Target, the divalent-cation tolerance protein CutA from Actinomycetes: MSDQLCTVTITAESAEWLAGFIRGLVSNRLAACGNVIPAVRSIYAWDGEVQDDPEALALIHTRAEHVAAIVARADAEHPYDTPQVLAMPITESHPGYRQWVIDQTEPLSDAATR

Starting nanobody (VHH), numbered sequentially along the chain: QVQLVESGGGSVQAGGSLRLSCAASGNTDDISVMGWFRQAPGKEREGVAALTTRVGVTYYADSVKGRFTVSLDNAKNTVYLQMNSLKPEDTALYYCAAIKKRLSPQSLNPNEYDYWGQGTQVTVSA

A model of the two together, with the target as the first chain:
Amino acid sequence: MSDQLCTVTITAESAEWLAGFIRGLVSNRLAACGNVIPAVRSIYAWDGEVQDDPEALALIHTRAEHVAAIVARADAEHPYDTPQVLAMPITESHPGYRQWVIDQTEPLSDAATR
Amino acid sequence: QVQLVESGGGSVQAGGSLRLSCAASGNTDDISVMGWFRQAPGKEREGVAALTTRVGVTYYADSVKGRFTVSLDNAKNTVYLQMNSLKPEDTALYYCAAIKKRLSPQSLNPNEYDYWGQGTQVTVSA
């Protein structure tokens, strides 16, 4: 859905790296904002062993249509070989906040109409 | 099956510089992070600097920020540690190490490193 909002989650070793990545997205109007949670524990299986790694987590709010660009940017810039970059649709929102997210991001459809 | 060989250690007076090299050989495509660690006598091994191999993001211990620079020459599979403004407190056995591919590596945590070199001594005189 072209006007649907999403939250994109990204984990990384460094909260400062995530903050810099979000700053780039906001400056390029690919995202309206992001929250950085400086400490999470990432529990997963790898090579047959359960891991428990300290990480940071970003929650990034944007339009669904920008998820592909965010994934591509993360693929180019993220220090991990296989970074977590996941999008979740926002099904309900405060209407003022929804409008603010739309206002802070560059719509793909407006570029196409000119 | 990765081998790491350090070189470039030696003795230097405080304020001096040294450049360590670590040549990697074997199945190096499996490596996600390369790092430098050090251990002074009677102390725990500690992370000094690390670099992710795909994108080149670097991490430094607070005690070396602004003085040490880690870099990678992909063509030679060699990681370097440029150490400037050396202090007597930097005296230690320096190890090159590598993490094989995993989902969320912790670049300055020695417990996450799979491959280790033999070490090269750095001695800084007052």
């Amino acid at each position: 859905m072209s006007d649907q909002l999403c939250t994109v989650t990204i984990t990384a070793e460094s909260a400062e790296w995530l903050a810099g990545f979000i700053r780039g997205l906001v400056s390029n109007r690919l995202a309206a904002c992001g929250n950085v949670i400086p400490a999470v524990r990432s529990i997963y299986a790898w090579d047959g062993e359960v891991q428990d790694d300290p990480e940071a987590l970003a929650l990034i709010h944007t339009r669904a249509e920008h998820v592909a660009a965010i994934v591509a940017r993360a693929d180019a810039e993220h220090p991990y070989d296989t970074p977590q970059v996941l999008a979740m649709p926002i099904t309900e929102s405060h209407p003022g906040y929804r409008q603010w997210v739309i206002d802070q991001t560059e719509p793909l459809s407006d570029a196409a109409t000119r | 099956q990765v081998q790491l060989v350090e070189s470039g250690g030696g003795s230097v007076q405080a304020g001096g510089s040294l450049r360590l090299s670590c040549a990697a050989s074997g199945n190096t495509d499996d490596i996600s992070v390369m790092g430098w660690f050090r251990q002074a006598p009677g102390k725990e091994r500690e992370g000094v600097a690390a670099l992710t191999t795909r994108v080149g993001v670097t991490y430094y211990a607070d005690s070396v920020k602004g003085r040490f620079t880690v870099s990678l020459d992909n063509a030679k599979n060699t990681v370097y540690l440029q150490m400037n403004s050396l202090k007597p407190e930097d005296t230690a056995l320096y190890y090159c190490a590598a993490i094989k591919k995993r989902l969320s590596p912790q670049s300055l945590n020695p417990n996450e490193y799979d491959y280790w070199g033999q070490g090269t001594q750095v001695t800084v005189s007052a």

The site combined a strand surface on the target, carrying aromatic Tyr44 and Trp46 and acidic Asp53 and Glu55, with the target loops around Glu13 and from His78 to Thr82. The binder's CDR3 lay against the strands and reached the target's Tyr80, while its CDR2 met the target's Pro79 and Asp81. All structures and outcomes here were computed rather than measured, so every effect on binding is a prediction.

The first step, S32L + R54K + S107F, was strongly disfavored by the calculation. Binder Arg54 in CDR2 had hydrogen-bonded to the target backbone at Asp75, His78 and Tyr80 and formed a salt bridge with Asp81. Binder Ser107 in CDR3 had hydrogen-bonded to target Glu13, and Ser32 in CDR1 had only grazed target Asp81. The variant could not be placed reliably. Lysine lacks arginine's spread of hydrogen-bond donors and phenylalanine's side chain has none, but the blame could not be divided.

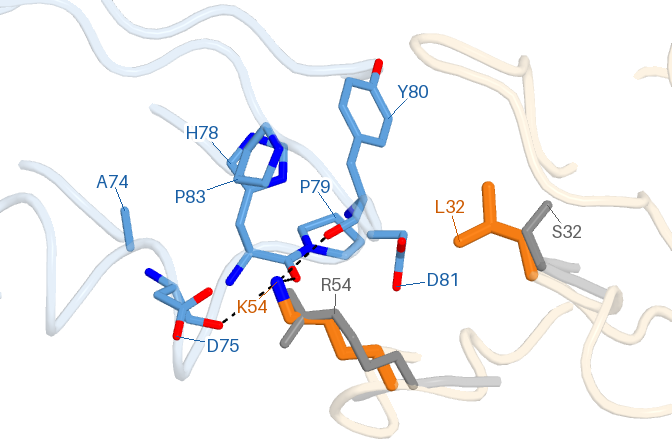
R54K and S32L near target Asp75, His78, Tyr80 and Asp81, with old side chains in gray, new ones in orange and target residues in blue. Only one of the repeated predictions is pictured each time, with dashes for its possible hydrogen bonds; the description keeps to bonds found in a majority of the models.

L103F, in CDR3, left the modelled interface about as good as before. Like leucine, phenylalanine rested against target Tyr44, Trp46 and Thr82. It gained a backbone hydrogen bond to Tyr44 as binder Arg102 and Ser104 each lost one to that residue. The patch seemed to accept either hydrophobic side chain, and the starting design remained the running best.

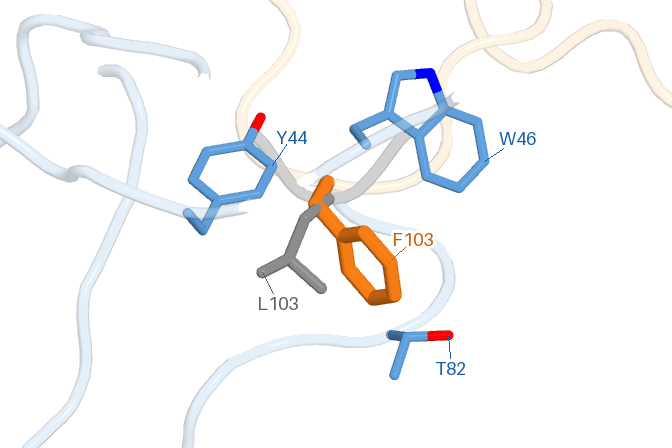
L103F beside target Tyr44, Trp46 and Thr82.

S104K outperformed the starting design in silico by a wide margin. This CDR3 serine had hydrogen-bonded to target Tyr44 and Asp53 and touched Glu55 and Tyr80. Lysine gave up those bonds but reached target Thr11 and Gln84 with new ones, formed a salt bridge with Glu55, and lay along Ser42, Tyr44 and Tyr80. Its length probably let it run past the aromatic rings and deliver a positive charge to polar, acidic partners. Although binder Lys101 lost contact with target Trp46 and Asp81, this became the running best.

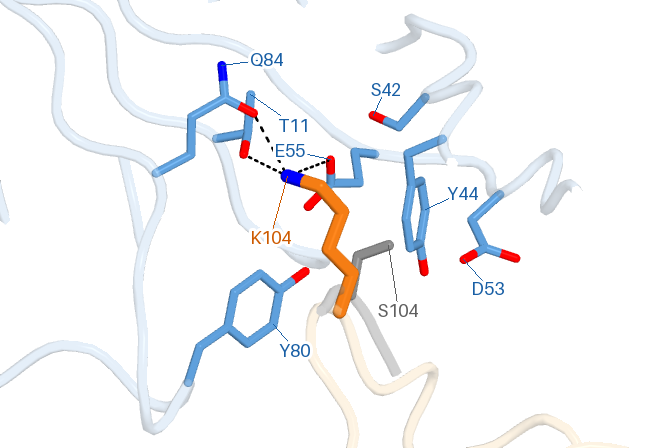
S104K among target Thr11, Tyr44, Glu55, Tyr80 and Gln84.

With Y59R + K104F, the modelled interface deteriorated. In CDR2, Arg59 replaced tyrosine's hydrogen bond to target Glu13 with a salt bridge. Binder Phe104 still touched target Tyr44 and Tyr80 but lost the bonds to Thr11, Gln84 and Glu55. Losing the lysine's polar tip was the likelier cost, though the edits were not separated. Neither was kept.

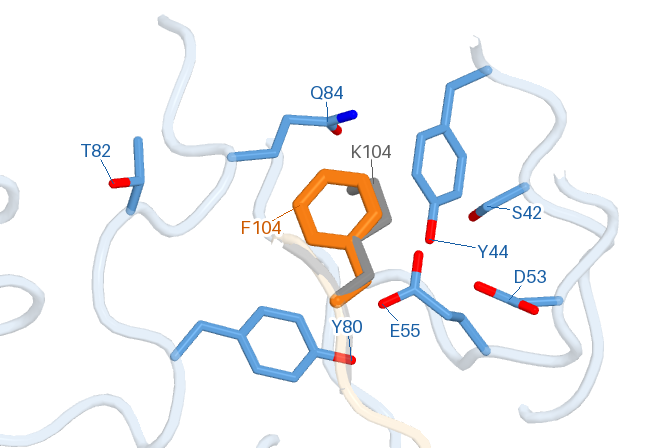
K104F with target Tyr44, Glu55, Tyr80 and Gln84.

S107N made the running best much less likely to bind, by the model. Asparagine kept both kinds of hydrogen bond to target Glu13, through backbone and side chain. Nearby, binder Tyr59 lost its packing against Glu13, and binder Gln106 shifted from target Asp53 to Glu13. These small changes did not explain so large a drop, though the position may have had little room for more than serine.

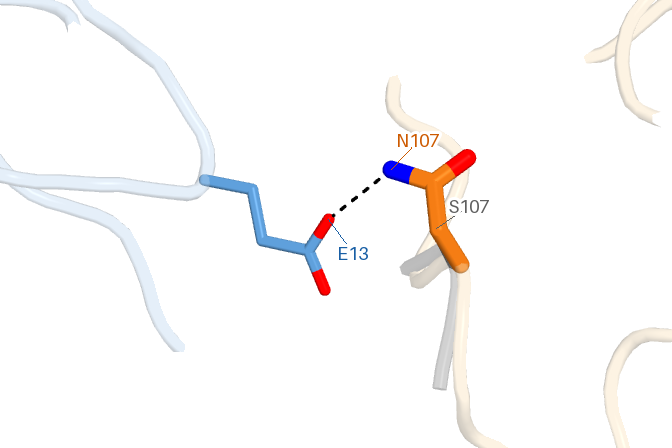
S107N next to target Glu13.

The predicted effect of S32R + R54S + S107G was strongly negative. Binder Arg32 picked up a salt bridge to target Asp81, but Ser54 made no lasting contact, forfeiting arginine's bonds to that aspartate and the neighboring backbone. Binder Gly107 held target Glu13 through its backbone alone. A charge supplied from CDR1 apparently could not make up for the combined losses.

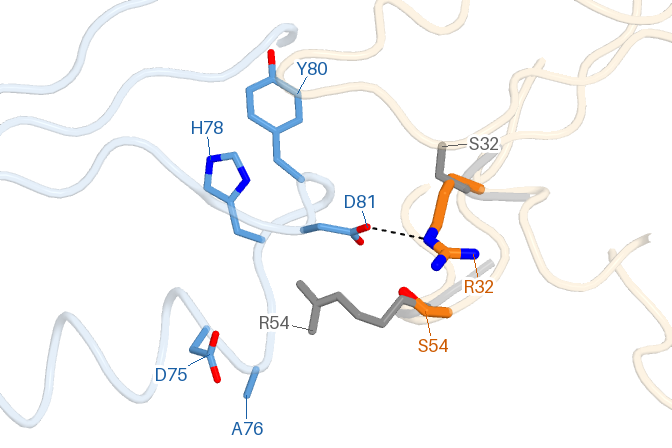
R54S and S32R near target Asp75, His78, Tyr80 and Asp81.

V33Y + V55N was favored by the calculation. In CDR2, Val55 had merely brushed the end of a target helix, whereas Asn55 hydrogen-bonded to the backbone of target Ala76, Glu77 and His78. Helix ends often expose carbonyl oxygens, which suit an amide donor. In CDR1, Tyr33 came lightly against target Glu13, Pro79 and Tyr80, where valine had made no lasting contact. The new bonds offered the clearer explanation, but the credit belonged to the pair, and both edits entered the running best.

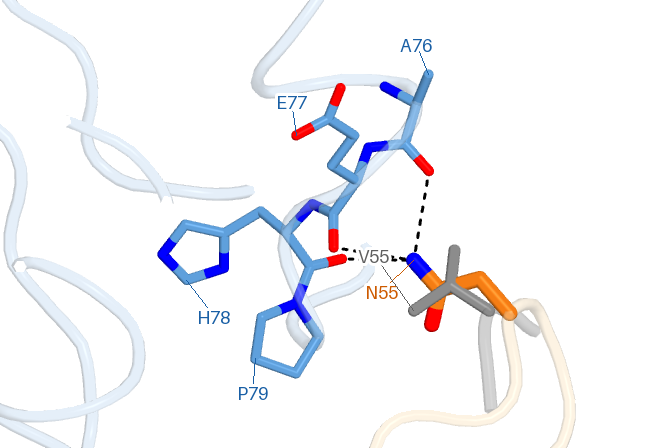
V55N beside target Ala76, Glu77, His78 and Pro79.

R102D + K104R underperformed in silico. Binder Arg104 reproduced the lysine's contacts, including the salt bridge to target Glu55. Next to it in CDR3, Asp102 lost arginine's hydrogen bond to target Gln51 and instead touched and bonded to Trp46. Reversing a charge near target Asp53 was a plausible cause, although a cost from the bulkier Arg104 could not be excluded. The running best stood.

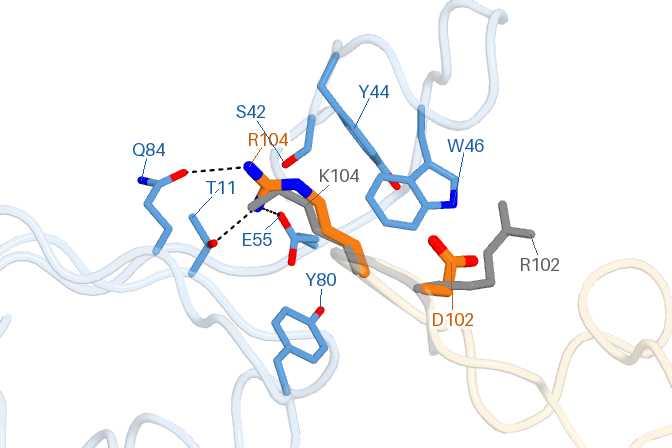
K104R and R102D with target Thr11, Trp46, Glu55 and Gln84.

The modelled interface improved with T52A + L108F + E112Q. In CDR2, Ala52 touched target Pro79 as threonine had, and in CDR3, Phe108 stayed as marginal to target Glu13 as leucine. Binder Gln112 removed a negative charge from beside target Asp53, which probably eased repulsion. Binder Arg54 also settled against target Pro79 and Asp81 while losing its bond to the Tyr80 backbone, and binder Arg102 came to lie against target Trp46. No edit was tested alone, and all three were carried into the running best.

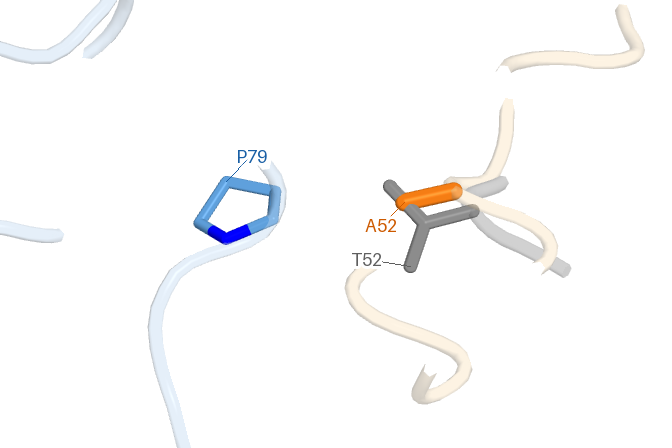
T52A against target Pro79.

For K104G, the predicted effect was severely negative, and the model found no dependable binding arrangement. Glycine removed the side chain that had linked target Thr11, Glu55 and Gln84, and may also have loosened CDR3. As a lone edit, it showed how heavily the modelled complex relied on this position.

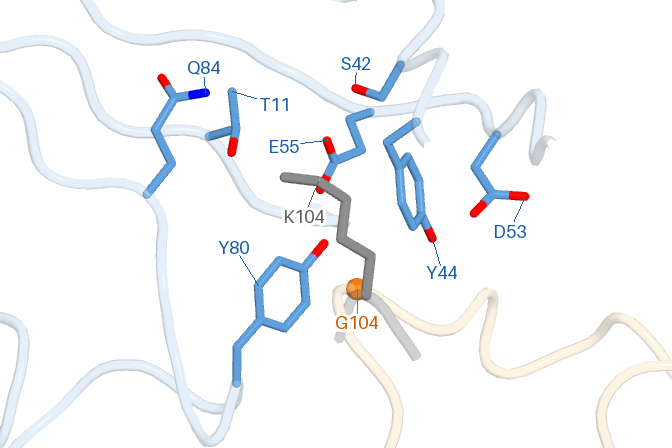
K104G amid target Thr11, Tyr44, Glu55, Tyr80 and Gln84.

Y59N was neither favored nor disfavored by the calculation. Binder Tyr59 had leaned on target Glu13, which the shorter asparagine hardly reached, while binder Tyr33 gained a hydrogen bond to that glutamate. The ring seemed dispensable, perhaps because its neighbor compensated. The running best kept Tyr59.

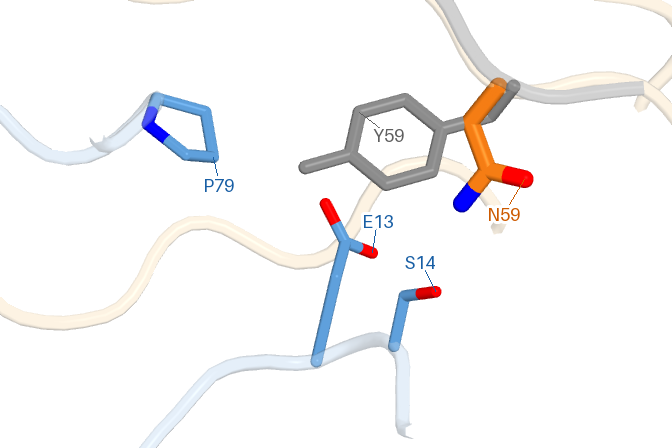
Y59N near target Glu13, Ser14 and Pro79.

R102M + L103G fell far short of the running best in silico. Binder Met102 left target Trp46 and Gln51 for Asp81. Binder Gly103 made backbone hydrogen bonds to target Asp81 and Thr82 but no longer covered Tyr44 and Trp46. The unedited binder Lys104 also lost its bond to target Thr11 and its packing against Ser42 and Glu55. CDR3 appeared to have shifted, suggesting that the original pair had helped position the lysine.

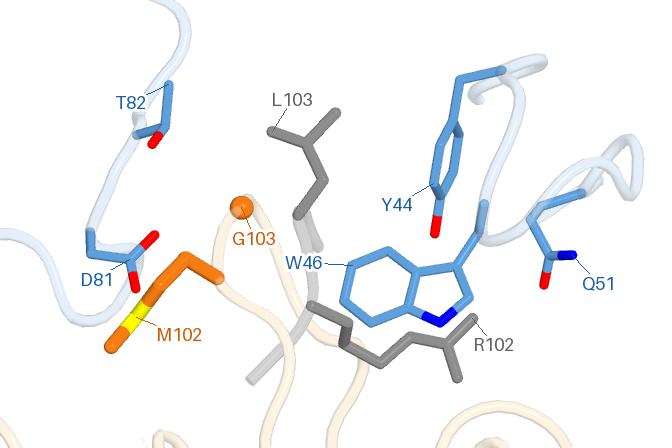
L103G and R102M with target Tyr44, Trp46, Gln51, Asp81 and Thr82.

After N55L + L103F, the design was far less likely to bind, by the model. Binder Leu55 touched target Glu77, but its side chain could not replace asparagine's hydrogen bonds to the backbone there. Binder Phe103 kept leucine's contacts with target Tyr44, Trp46 and Thr82. Because L103F alone had been neutral on the starting design, N55L was the probable cause.

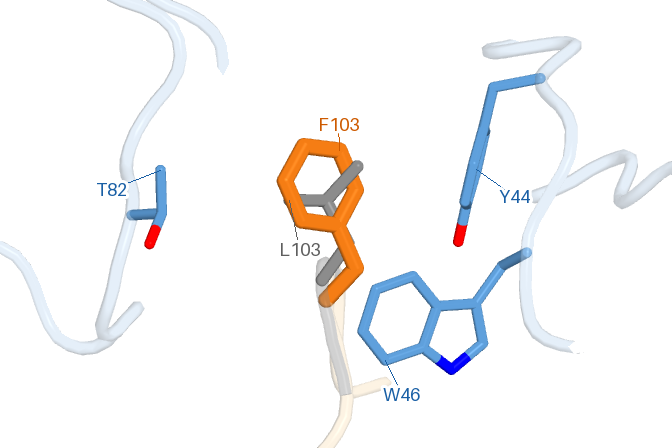
L103F against target Tyr44, Trp46 and Thr82.

P105H + N109I, both in CDR3, made the modelled interface deteriorate sharply. Binder His105 lay against target Tyr80 as proline had, and position 109 stayed peripheral, skimming target Pro54 instead of Asp53. Binder Gln106 swapped its contacts with target Asp53 and Tyr80 for Pro54. The contacts hardly accounted for the size of the loss, though proline's rigidity may have maintained the loop's shape.

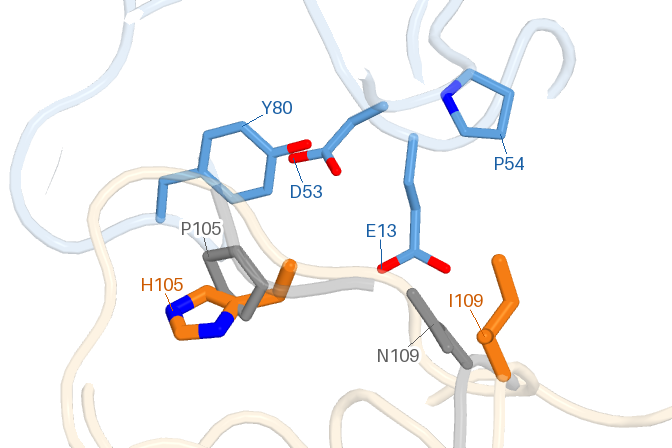
P105H and N109I near target Asp53, Pro54 and Tyr80.

The calculation heavily disfavored L103F + K104L + S107G. Binder Phe103 again retained the hydrophobic contacts. Binder Leu104 touched target Tyr44, Glu55 and Tyr80 without any salt bridge or hydrogen bond, and Gly107 lost serine's side-chain bond to target Glu13. As with Phe104, nonpolar bulk seemed a poor substitute for lysine, although the change at 107 may have contributed too.

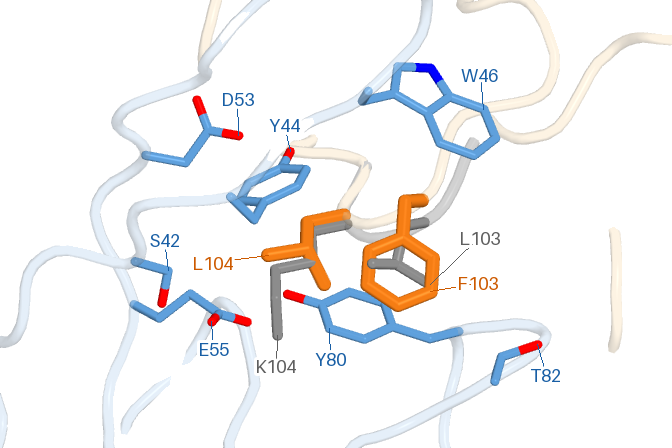
K104L and L103F among target Tyr44, Trp46, Glu55, Tyr80 and Thr82.

R54M + L103E + S107R underperformed badly in silico and yielded no reliable placement on the target. Binder Met54 lacked the charge and donors that had engaged target Asp81 and the nearby backbone. Binder Glu103 put an acid where leucine had met the target's aromatic rings, and Arg107 replaced the small serine at target Glu13. Any of these could have been damaging.

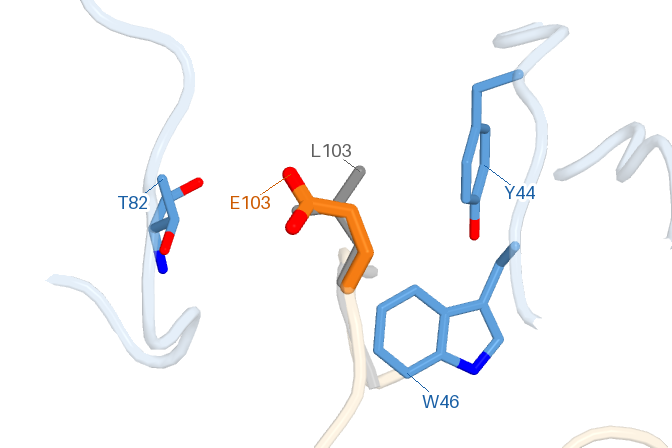
L103E beside target Tyr44, Trp46 and Thr82.

The predicted effect of Y33I + V57L + Q112H was negative. In CDR2, Leu57 added target Trp17 to valine's contact with Pro79, and in CDR3, His112 gained a hydrogen bond to target Asp53. However, binder Ile33 lost the contact that tyrosine by then made with Pro79, and binder Asn55 lost its bond to the target's His78 backbone. Those losses may have outweighed the gains, and the edits were not kept.

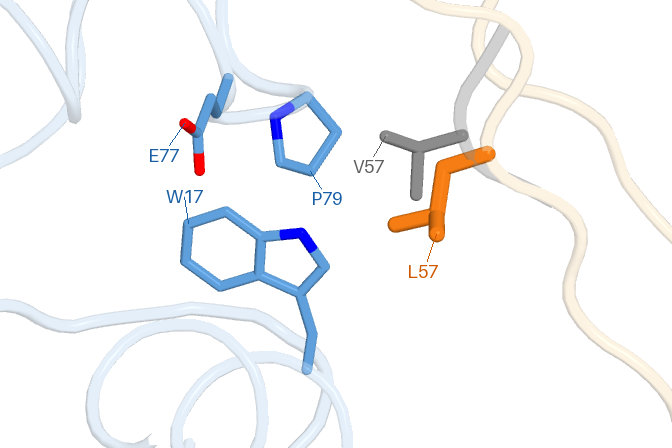
V57L near target Trp17, Glu77 and Pro79.

The best design overall carried V33Y + T52A + V55N + S104K + L108F + E112Q. Its interface was confidently modelled, and it far outperformed the start in silico.

Final sequence: QVQLVESGGGSVQAGGSLRLSCAASGNTDDISYMGWFRQAPGKEREGVAALATRNGVTYYADSVKGRFTVSLDNAKNTVYLQMNSLKPEDTALYYCAAIKKRLKPQSFNPNQYDYWGQGTQVTVSA

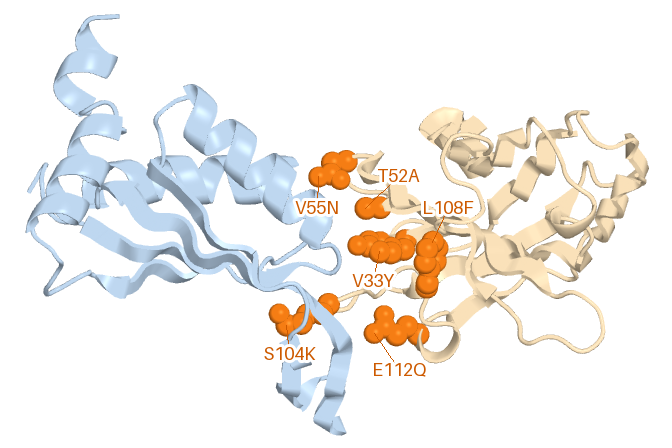
The whole final complex, with the target in pale blue, the binder in pale orange and side chains that differ from the start as orange spheres.

For this target, the predictions favor a long, positively charged side chain at binder position 104, with lysine best supported, reaching target Glu55, Thr11 and Gln84. Beside it they favor leucine or phenylalanine at 103 over target Tyr44 and Trp46, and the small Ser107 at target Glu13. In CDR2 they favor hydrogen-bond donors, Arg54 and Asn55, for the target backbone from Asp75 to His78, with the arginine also pairing with Asp81. Evidence from combined edits further supports binder Tyr33 against target Pro79, Arg102 against Trp46 and Pro105 against Tyr80, while position 59 appears more forgiving. The predictions argue against acidic binder residues near target Asp53, glycine or nonpolar side chains at 104, and replacing Ser107, and they suggest that extra contacts at the rim rarely repay the loss of a central polar one.